Designing a minibinder for a DUF4189 domain-containing protein

The binder covers a surface of its target, a DUF4189 domain-containing protein, where strands present hydrophobic side chains, bordered by loops and short helices that carry charged and polar groups.

Target sequence: MGKTQDRDRSIRLLLAACAAGWVGSAAAATEAWPVAGRQGIIRSVIVPADLAGQREAYQPQIDSLCAGAETCFLNFYTNTTGAPLAVPLPDAIANEPTAILRRSAKQGVDGFRWSCRLKKPEPDCY

Starting binder, 74 residues: MSPEEMRREISALLTKVEAFLRRAKAAGKADKEEVEAVSKLYAKAYELLLKTPNEELSFRFYMALPKLIYLRNQ

Predicted structure:
């Protein structure tokens, strides 16, 4: 019978503790997306599902991960299995990236591309 | 095979893969059996690339990879 009030007090205490305990850590932490692995020159990056369709959410990650580098290949995945892709096809089990970044100053390439499966309005999907 | 011969072979294989990918993109689809056949050429290019790494060939190889994955998943 009295457990409802205890839950409410615990919820308030947890919120206050999270606010107090997390202010320094959360404020100092970046919103870095995990790098789950590498394959050759590619880094595999895991995208939060709620941000996966938002082009603007990718740019801070690209800026941080590439940091002005002349060569930067990123594959972005919305699934949790951004593990190194098995190459080659046909025997490879490979997840389809939600998006890719391909940058090479030497080759004159710098572009973000959605998977064509997403049917984004941008014309240059991969 | 010499490193130079391997690089020429990788380039020839990737040229075939790239030509197929351009046709498939233009058509908006690809035959599943043809994707598998081209994937074998791509696999051969990878094996050679491991033996004689090359920056330009790696660039071409990894530009092609997500496009092949997309077609395999169609």
């Amino acid at each position: 019978m009295g457990k409802t009030q205890d839950r409410d007090r615990s919820i308030r205490l947890l919120l206050a503790a999270c606010a107090a305990g997390w202010v320094g850590s959360a404020a100092a932490a970046t919103e870095a997306w995990p790098v789950a692995g590498r394959q050759g020159i590619i880094r595999s990056v895991i995208v939060p599902a709620d941000l996966a369709g938002q082009r603007e959410a990718y740019q801070p990650q690209i800026d941080s991960l590439c940091a002005g580098a002349e060569t930067c290949f990123l594959n972005f995945y919305t699934n949790t299995t951004g593990a190194p892709l098995a190459v080659p096809l046909p025997d490879a089990i490979a997840n389809e990236p939600t998006a890719i970044l391909r940058r090479s100053a030497k080759q004159g390439v710098d572009g973000f591309r959605w998977s064509c499966r997403l049917k984004k309005p941008e014309p240059d999907c991969y | 095979m010499s490193p130079e011969e391997m690089r020429r072979e990788i380039s020839a294989l990737l040229t075939k893969v790239e030509a197929f990918l351009r046709r498939a993109k233009a058509a908006g689809k690809a035959d599943k059996e043809e994707v598998e056949a081209v994937s074998k050429l791509y696999a051969k290019a990878y094996e050679l690339l491991l033996k004689t790494p090359n920056e330009e060939l790696s660039f071409r190889f990894y530009m092609a990879l997500p496009k092949l994955i997309y077609l395999r998943n169609q």

The binder's third helix supplies most of the interface, lying across target residues Ile42, Phe73, Ile100 and Val109. Its second helix meets the target loop around Pro88, and its first reaches the backbone of target Cys125. All structures and binding effects here are computed rather than measured, so they may be mistaken. Each variant is built on and compared with the incumbent, the best design so far, and swaps always name binder positions.

1. What does S39L/P66Q do to the starting design? Predicted binding is far weaker. Binder Ser39 only grazes target Leu89, while binder Pro66 rests against target Ile100 and Tyr126, and the variant cannot be placed reliably. A polar glutamine may suit that hydrophobic spot poorly, though either swap could be responsible.

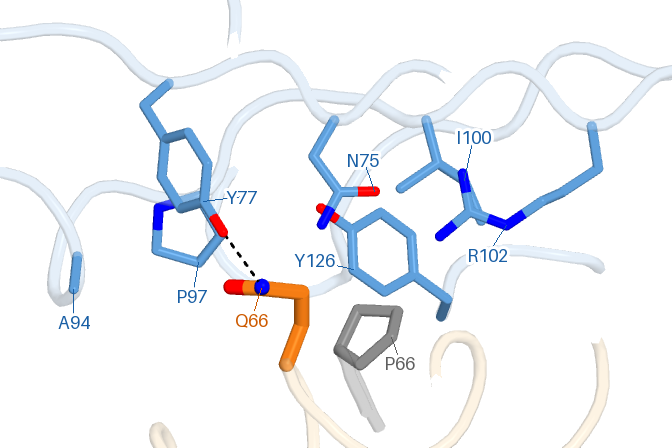
P66Q near target Ile100 and Tyr126, with the old side chain gray, the new one orange and target residues blue. These views use one predicted model apiece and draw its polar contacts as dashes; the text follows the consensus of the predictions, so the two can differ.

2. How does Y46F/E56D fare? It is predicted to bind better and becomes the incumbent. Binder Glu56 merely brushes target Gln107, whereas the shorter Asp56 hydrogen-bonds to it and replaces binder Glu55 in a salt bridge with target Lys106. On the second helix, Phe46 gives up the tyrosine's steady contact with target Val87 and Pro88. The new polar contacts may explain the gain, but neither swap is tested alone.

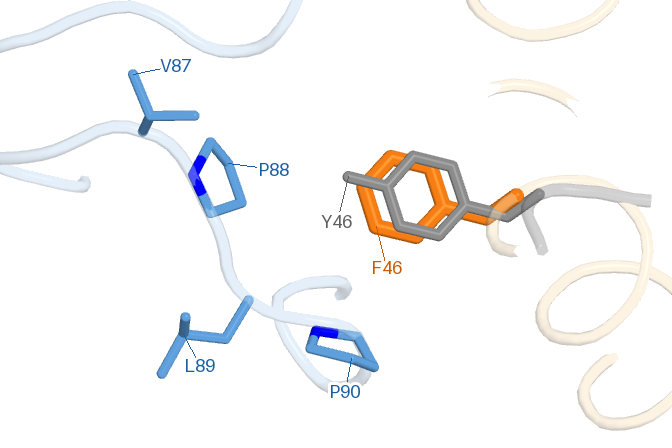
Y46F beside target Val87, Pro88, Leu89 and Pro90.

3. What follows from S58F, on the third helix? The swap is predicted to be very harmful. The small serine lightly touches target Ile41, and with phenylalanine no dependable complex emerges. There may be too little room for a ring.

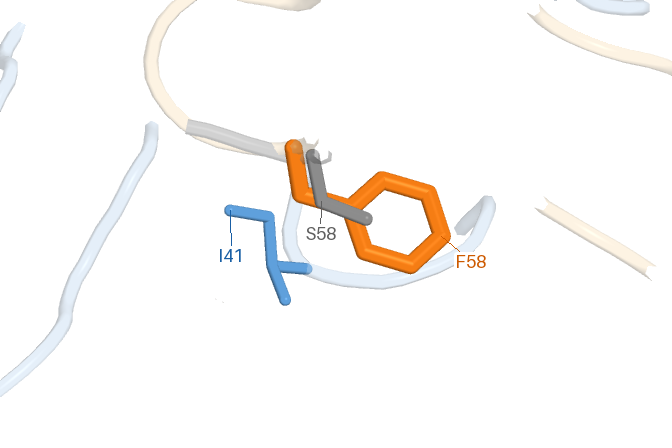
S58F next to target Ile41.

4. Does F59L change anything? Yes, the variant is predicted to bind far worse. Binder Phe59 nestles among target Phe73, Ser104, Gln107 and Val109, while leucine leaves the binder's position uncertain. Both side chains are hydrophobic, so the ring's broad, flat shape probably matters.

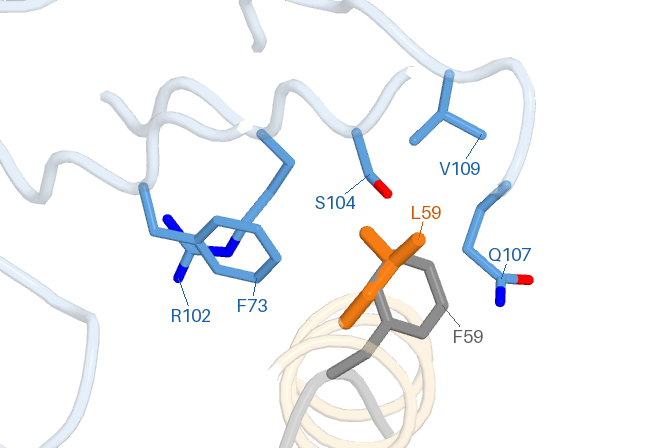
F59L among target Phe73, Ser104, Gln107 and Val109.

5. What about P66W? Predicted binding is much weaker. Proline's contact with target Ile100 and Tyr126 gives way to a complex that cannot be modelled with confidence. Tryptophan is largely nonpolar but far bulkier, which suggests that this site needs a compact residue.

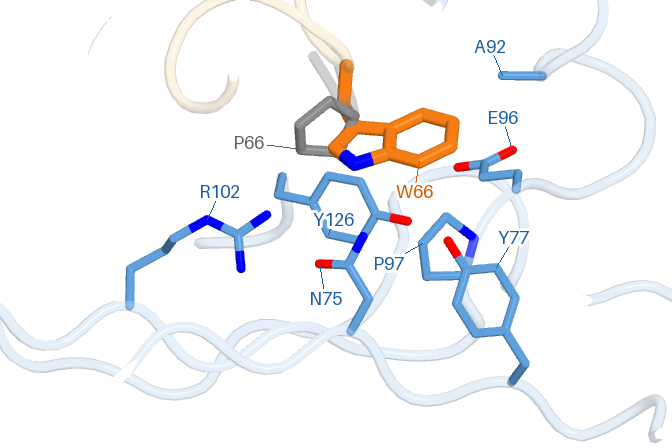
P66W with target Tyr77, Pro97, Arg102 and Tyr126.

6. How do the paired swaps F46V/F59L perform? Together they are predicted to be very harmful. Binder Phe46 has no stable contact to lose, but the Phe59 ring again disappears from beside target Phe73, and no clear binding arrangement remains. Since F59L alone does similar damage, this says little about valine.

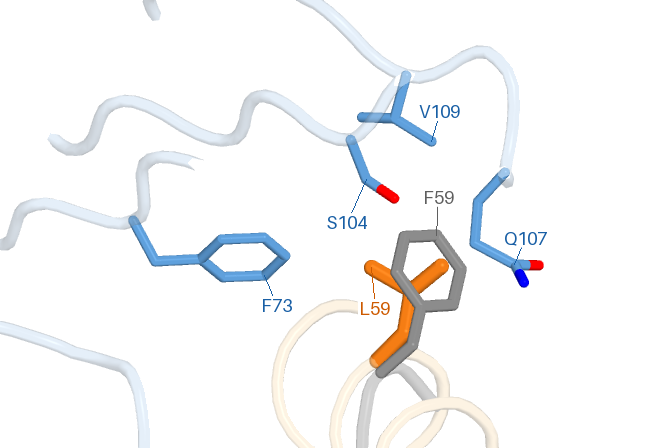
F59L, from the paired variant, near target Phe73 and Val109.

7. What is the effect of Y62N? The design is predicted to bind much worse. Binder Tyr62 spreads over target Gln39, Gly40, Ile41, Ile42 and Phe73, and has a backbone hydrogen bond with target Arg102. The variant has no trustworthy placement, probably because a short, polar asparagine cannot cover this patch.

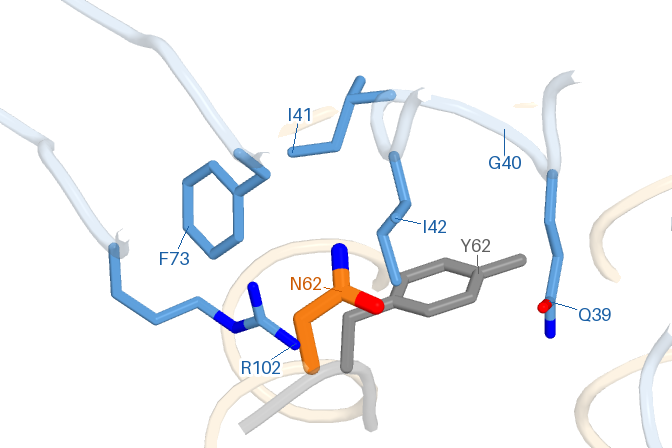
Y62N with target Gln39 to Ile42, Phe73 and Arg102.

8. Where does D56K/F59W lead? To far weaker predicted binding, with no reliable fit. Lysine puts a positive charge where binder Asp56 pairs with target Lys106, and tryptophan enlarges the ring beside target Phe73. Repulsion, crowding or both could be at work.

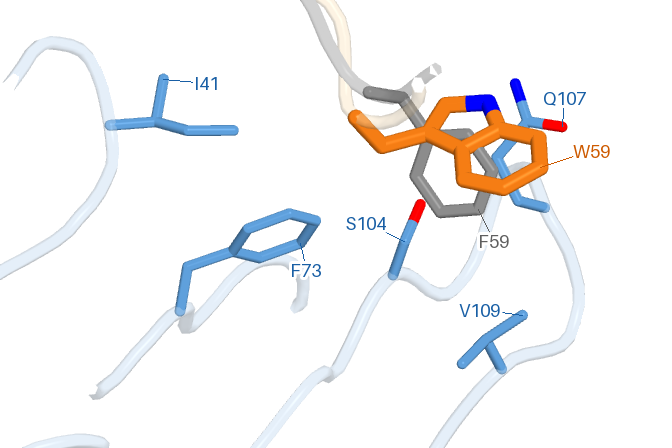
F59W laid onto the incumbent's pose, near target Ile41, Phe73 and Val109.

9. What happens with Y42L/Y70G? Predicted binding weakens sharply, and the docking becomes uncertain. Binder Tyr42 makes no lasting target contact, whereas binder Tyr70 lies against target Cys116 and Arg117, with a backbone hydrogen bond to the latter. Glycine removes that side chain and tends to loosen helices, making it the likelier cause, though an unproven one.

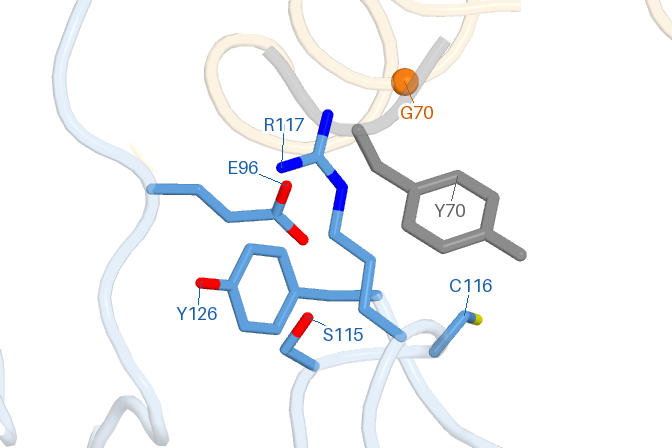
Y70G near target Cys116, Arg117 and Tyr126.

10. Does L65I/R72K make a difference? It is predicted to be very harmful, leaving no convincing complex. In the incumbent, Leu65 only skims target Gln39 and Ile42, and binder Arg72 has no consistent partner. These contacts do not explain so large a loss.

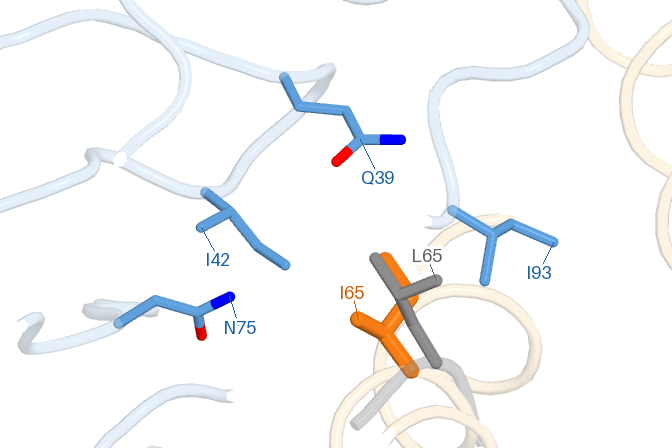
L65I laid onto the incumbent's pose, near target Gln39 and Ile42.

11. How does E55R/M63L compare? This variant is predicted to bind far worse and cannot be positioned reliably. Binder Glu55 sits at the edge of target Lys106, which arginine might repel. Binder Met63 leans on target Phe73 and Arg102, where branched leucine might fit less well than flexible methionine. The two effects cannot be separated.

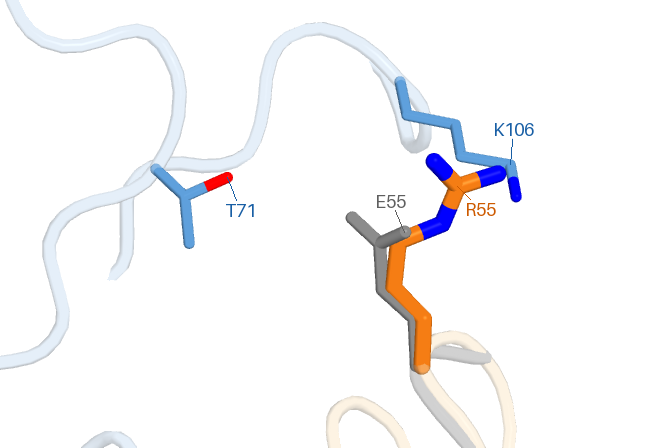
E55R laid onto the incumbent's pose, beside target Thr71 and Lys106.

12. What comes of D56Y/Y70Q? The pair is predicted to be roughly harmless, and the incumbent stays. Binder Tyr56 trades aspartate's salt bridge and hydrogen bond for packing against target Gln107, while binder Gln70 meets target Tyr126 instead of Cys116 and Arg117. The binder shifts, gaining contacts with target Pro88 and Ile41 but losing the hydrogen bonds from its own Lys25 to the target backbone. Gains and losses may cancel.

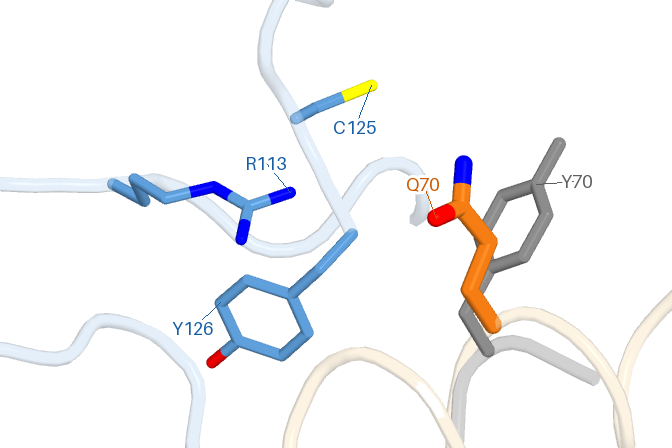
Y70Q with the old binder laid onto the new pose, near target Arg113, Cys125 and Tyr126.

13. And Y70D? Predicted binding is far weaker. The ring that lies against target Cys116 and Arg117 is gone, and no credible placement remains. Aspartate might seem a natural partner for arginine, but it offers little packing surface and could be repelled by nearby target Glu96.

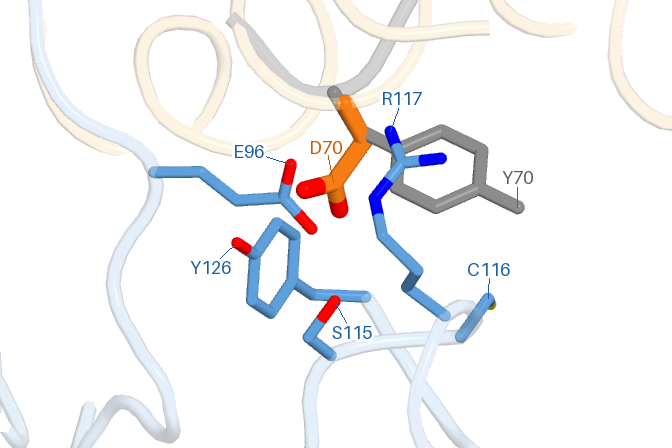
Y70D laid onto the incumbent's pose, near target Glu96, Cys116 and Arg117.

14. What does D56Y do alone? It is predicted to be helpful and is carried forward. Binder Tyr56 settles against target Gln107, and although aspartate's polar contacts are lost, binder Glu55 resumes the salt bridge with target Lys106. The design thus seems to add packing while keeping a charge pair. Elsewhere, binder Leu65 gains contact with target Leu89, and binder Ile69 leaves target Asn95. By inference, Y70Q offsets this benefit in variant 12.

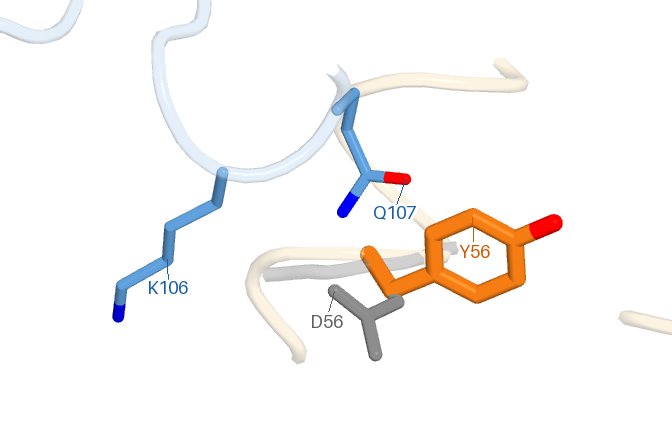
D56Y beside target Lys106 and Gln107.

15. How does the new incumbent respond to P66Y? It is predicted to bind much worse. Replacing the proline that meets target Ile100 and Tyr126 again leaves the complex unresolved. Glutamine, tryptophan and tyrosine are all larger than proline, so limited space is a plausible common explanation.

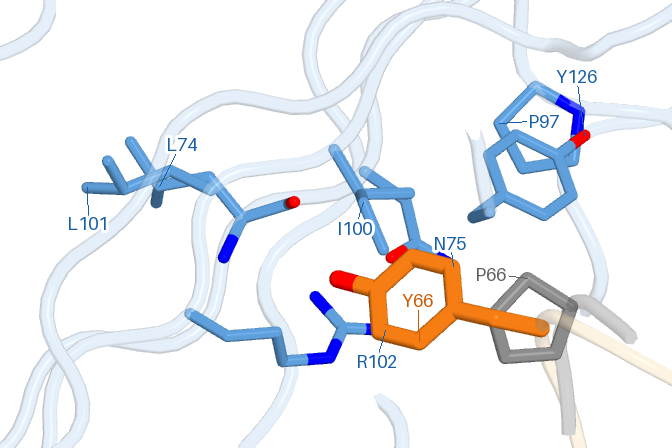
P66Y laid onto the incumbent's pose, near target Ile100, Arg102 and Tyr126.

16. What does K67P bring? Predicted binding is stronger, and the swap is kept. Lysine and proline both make only glancing contact with target Tyr126, but binder Ile69 now reaches target Pro97, and binder Tyr70 adds contact with target Tyr126. Proline often bends a helix and may reposition these neighbors. Removing a positive charge, which lies near target Arg113 in the starting design, could also help.

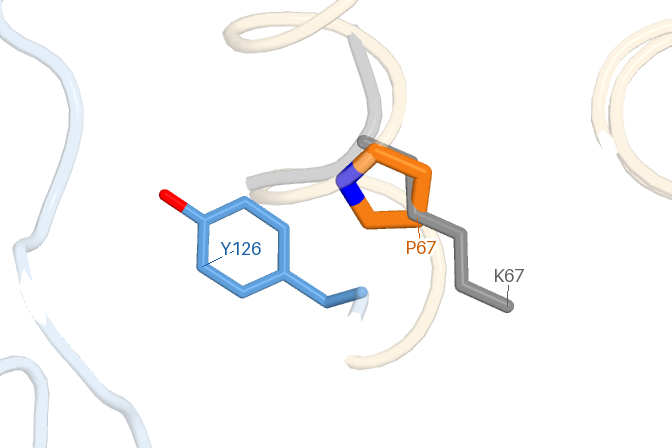
K67P next to target Tyr126.

Variant 16 is the best overall. It differs from the start by Y46F/E56Y/K67P, is predicted to bind far better, and has a confidently modelled interface.

Final binder: MSPEEMRREISALLTKVEAFLRRAKAAGKADKEEVEAVSKLYAKAFELLLKTPNEYLSFRFYMALPPLIYLRNQ

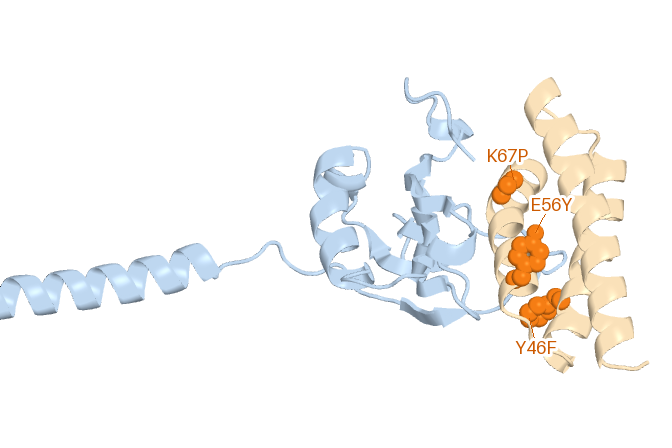
The final complex, with the target pale blue, the binder pale orange and the side chains changed by Y46F/E56Y/K67P as orange spheres.

For this target, the predictions favor a helix that lays aromatic rings on the strands: binder Phe59 against target Phe73 and Val109, and binder Tyr62 over target Gln39 to Ile42, with the binder's flexible Met63 alongside. Further along the binder, they favor compact Pro66 facing target Ile100, proline over lysine at position 67, and Tyr70 against target Cys116, Arg117 and Tyr126. At the helix's other end, the preferred pairing is acidic Glu55 for target Lys106 and aromatic Tyr56 for target Gln107. They disfavor bulk at binder positions 58 and 66, loss of the rings at 59, 62 and 70, and possibly positive charge at 55 or 56, though that appears only alongside other swaps.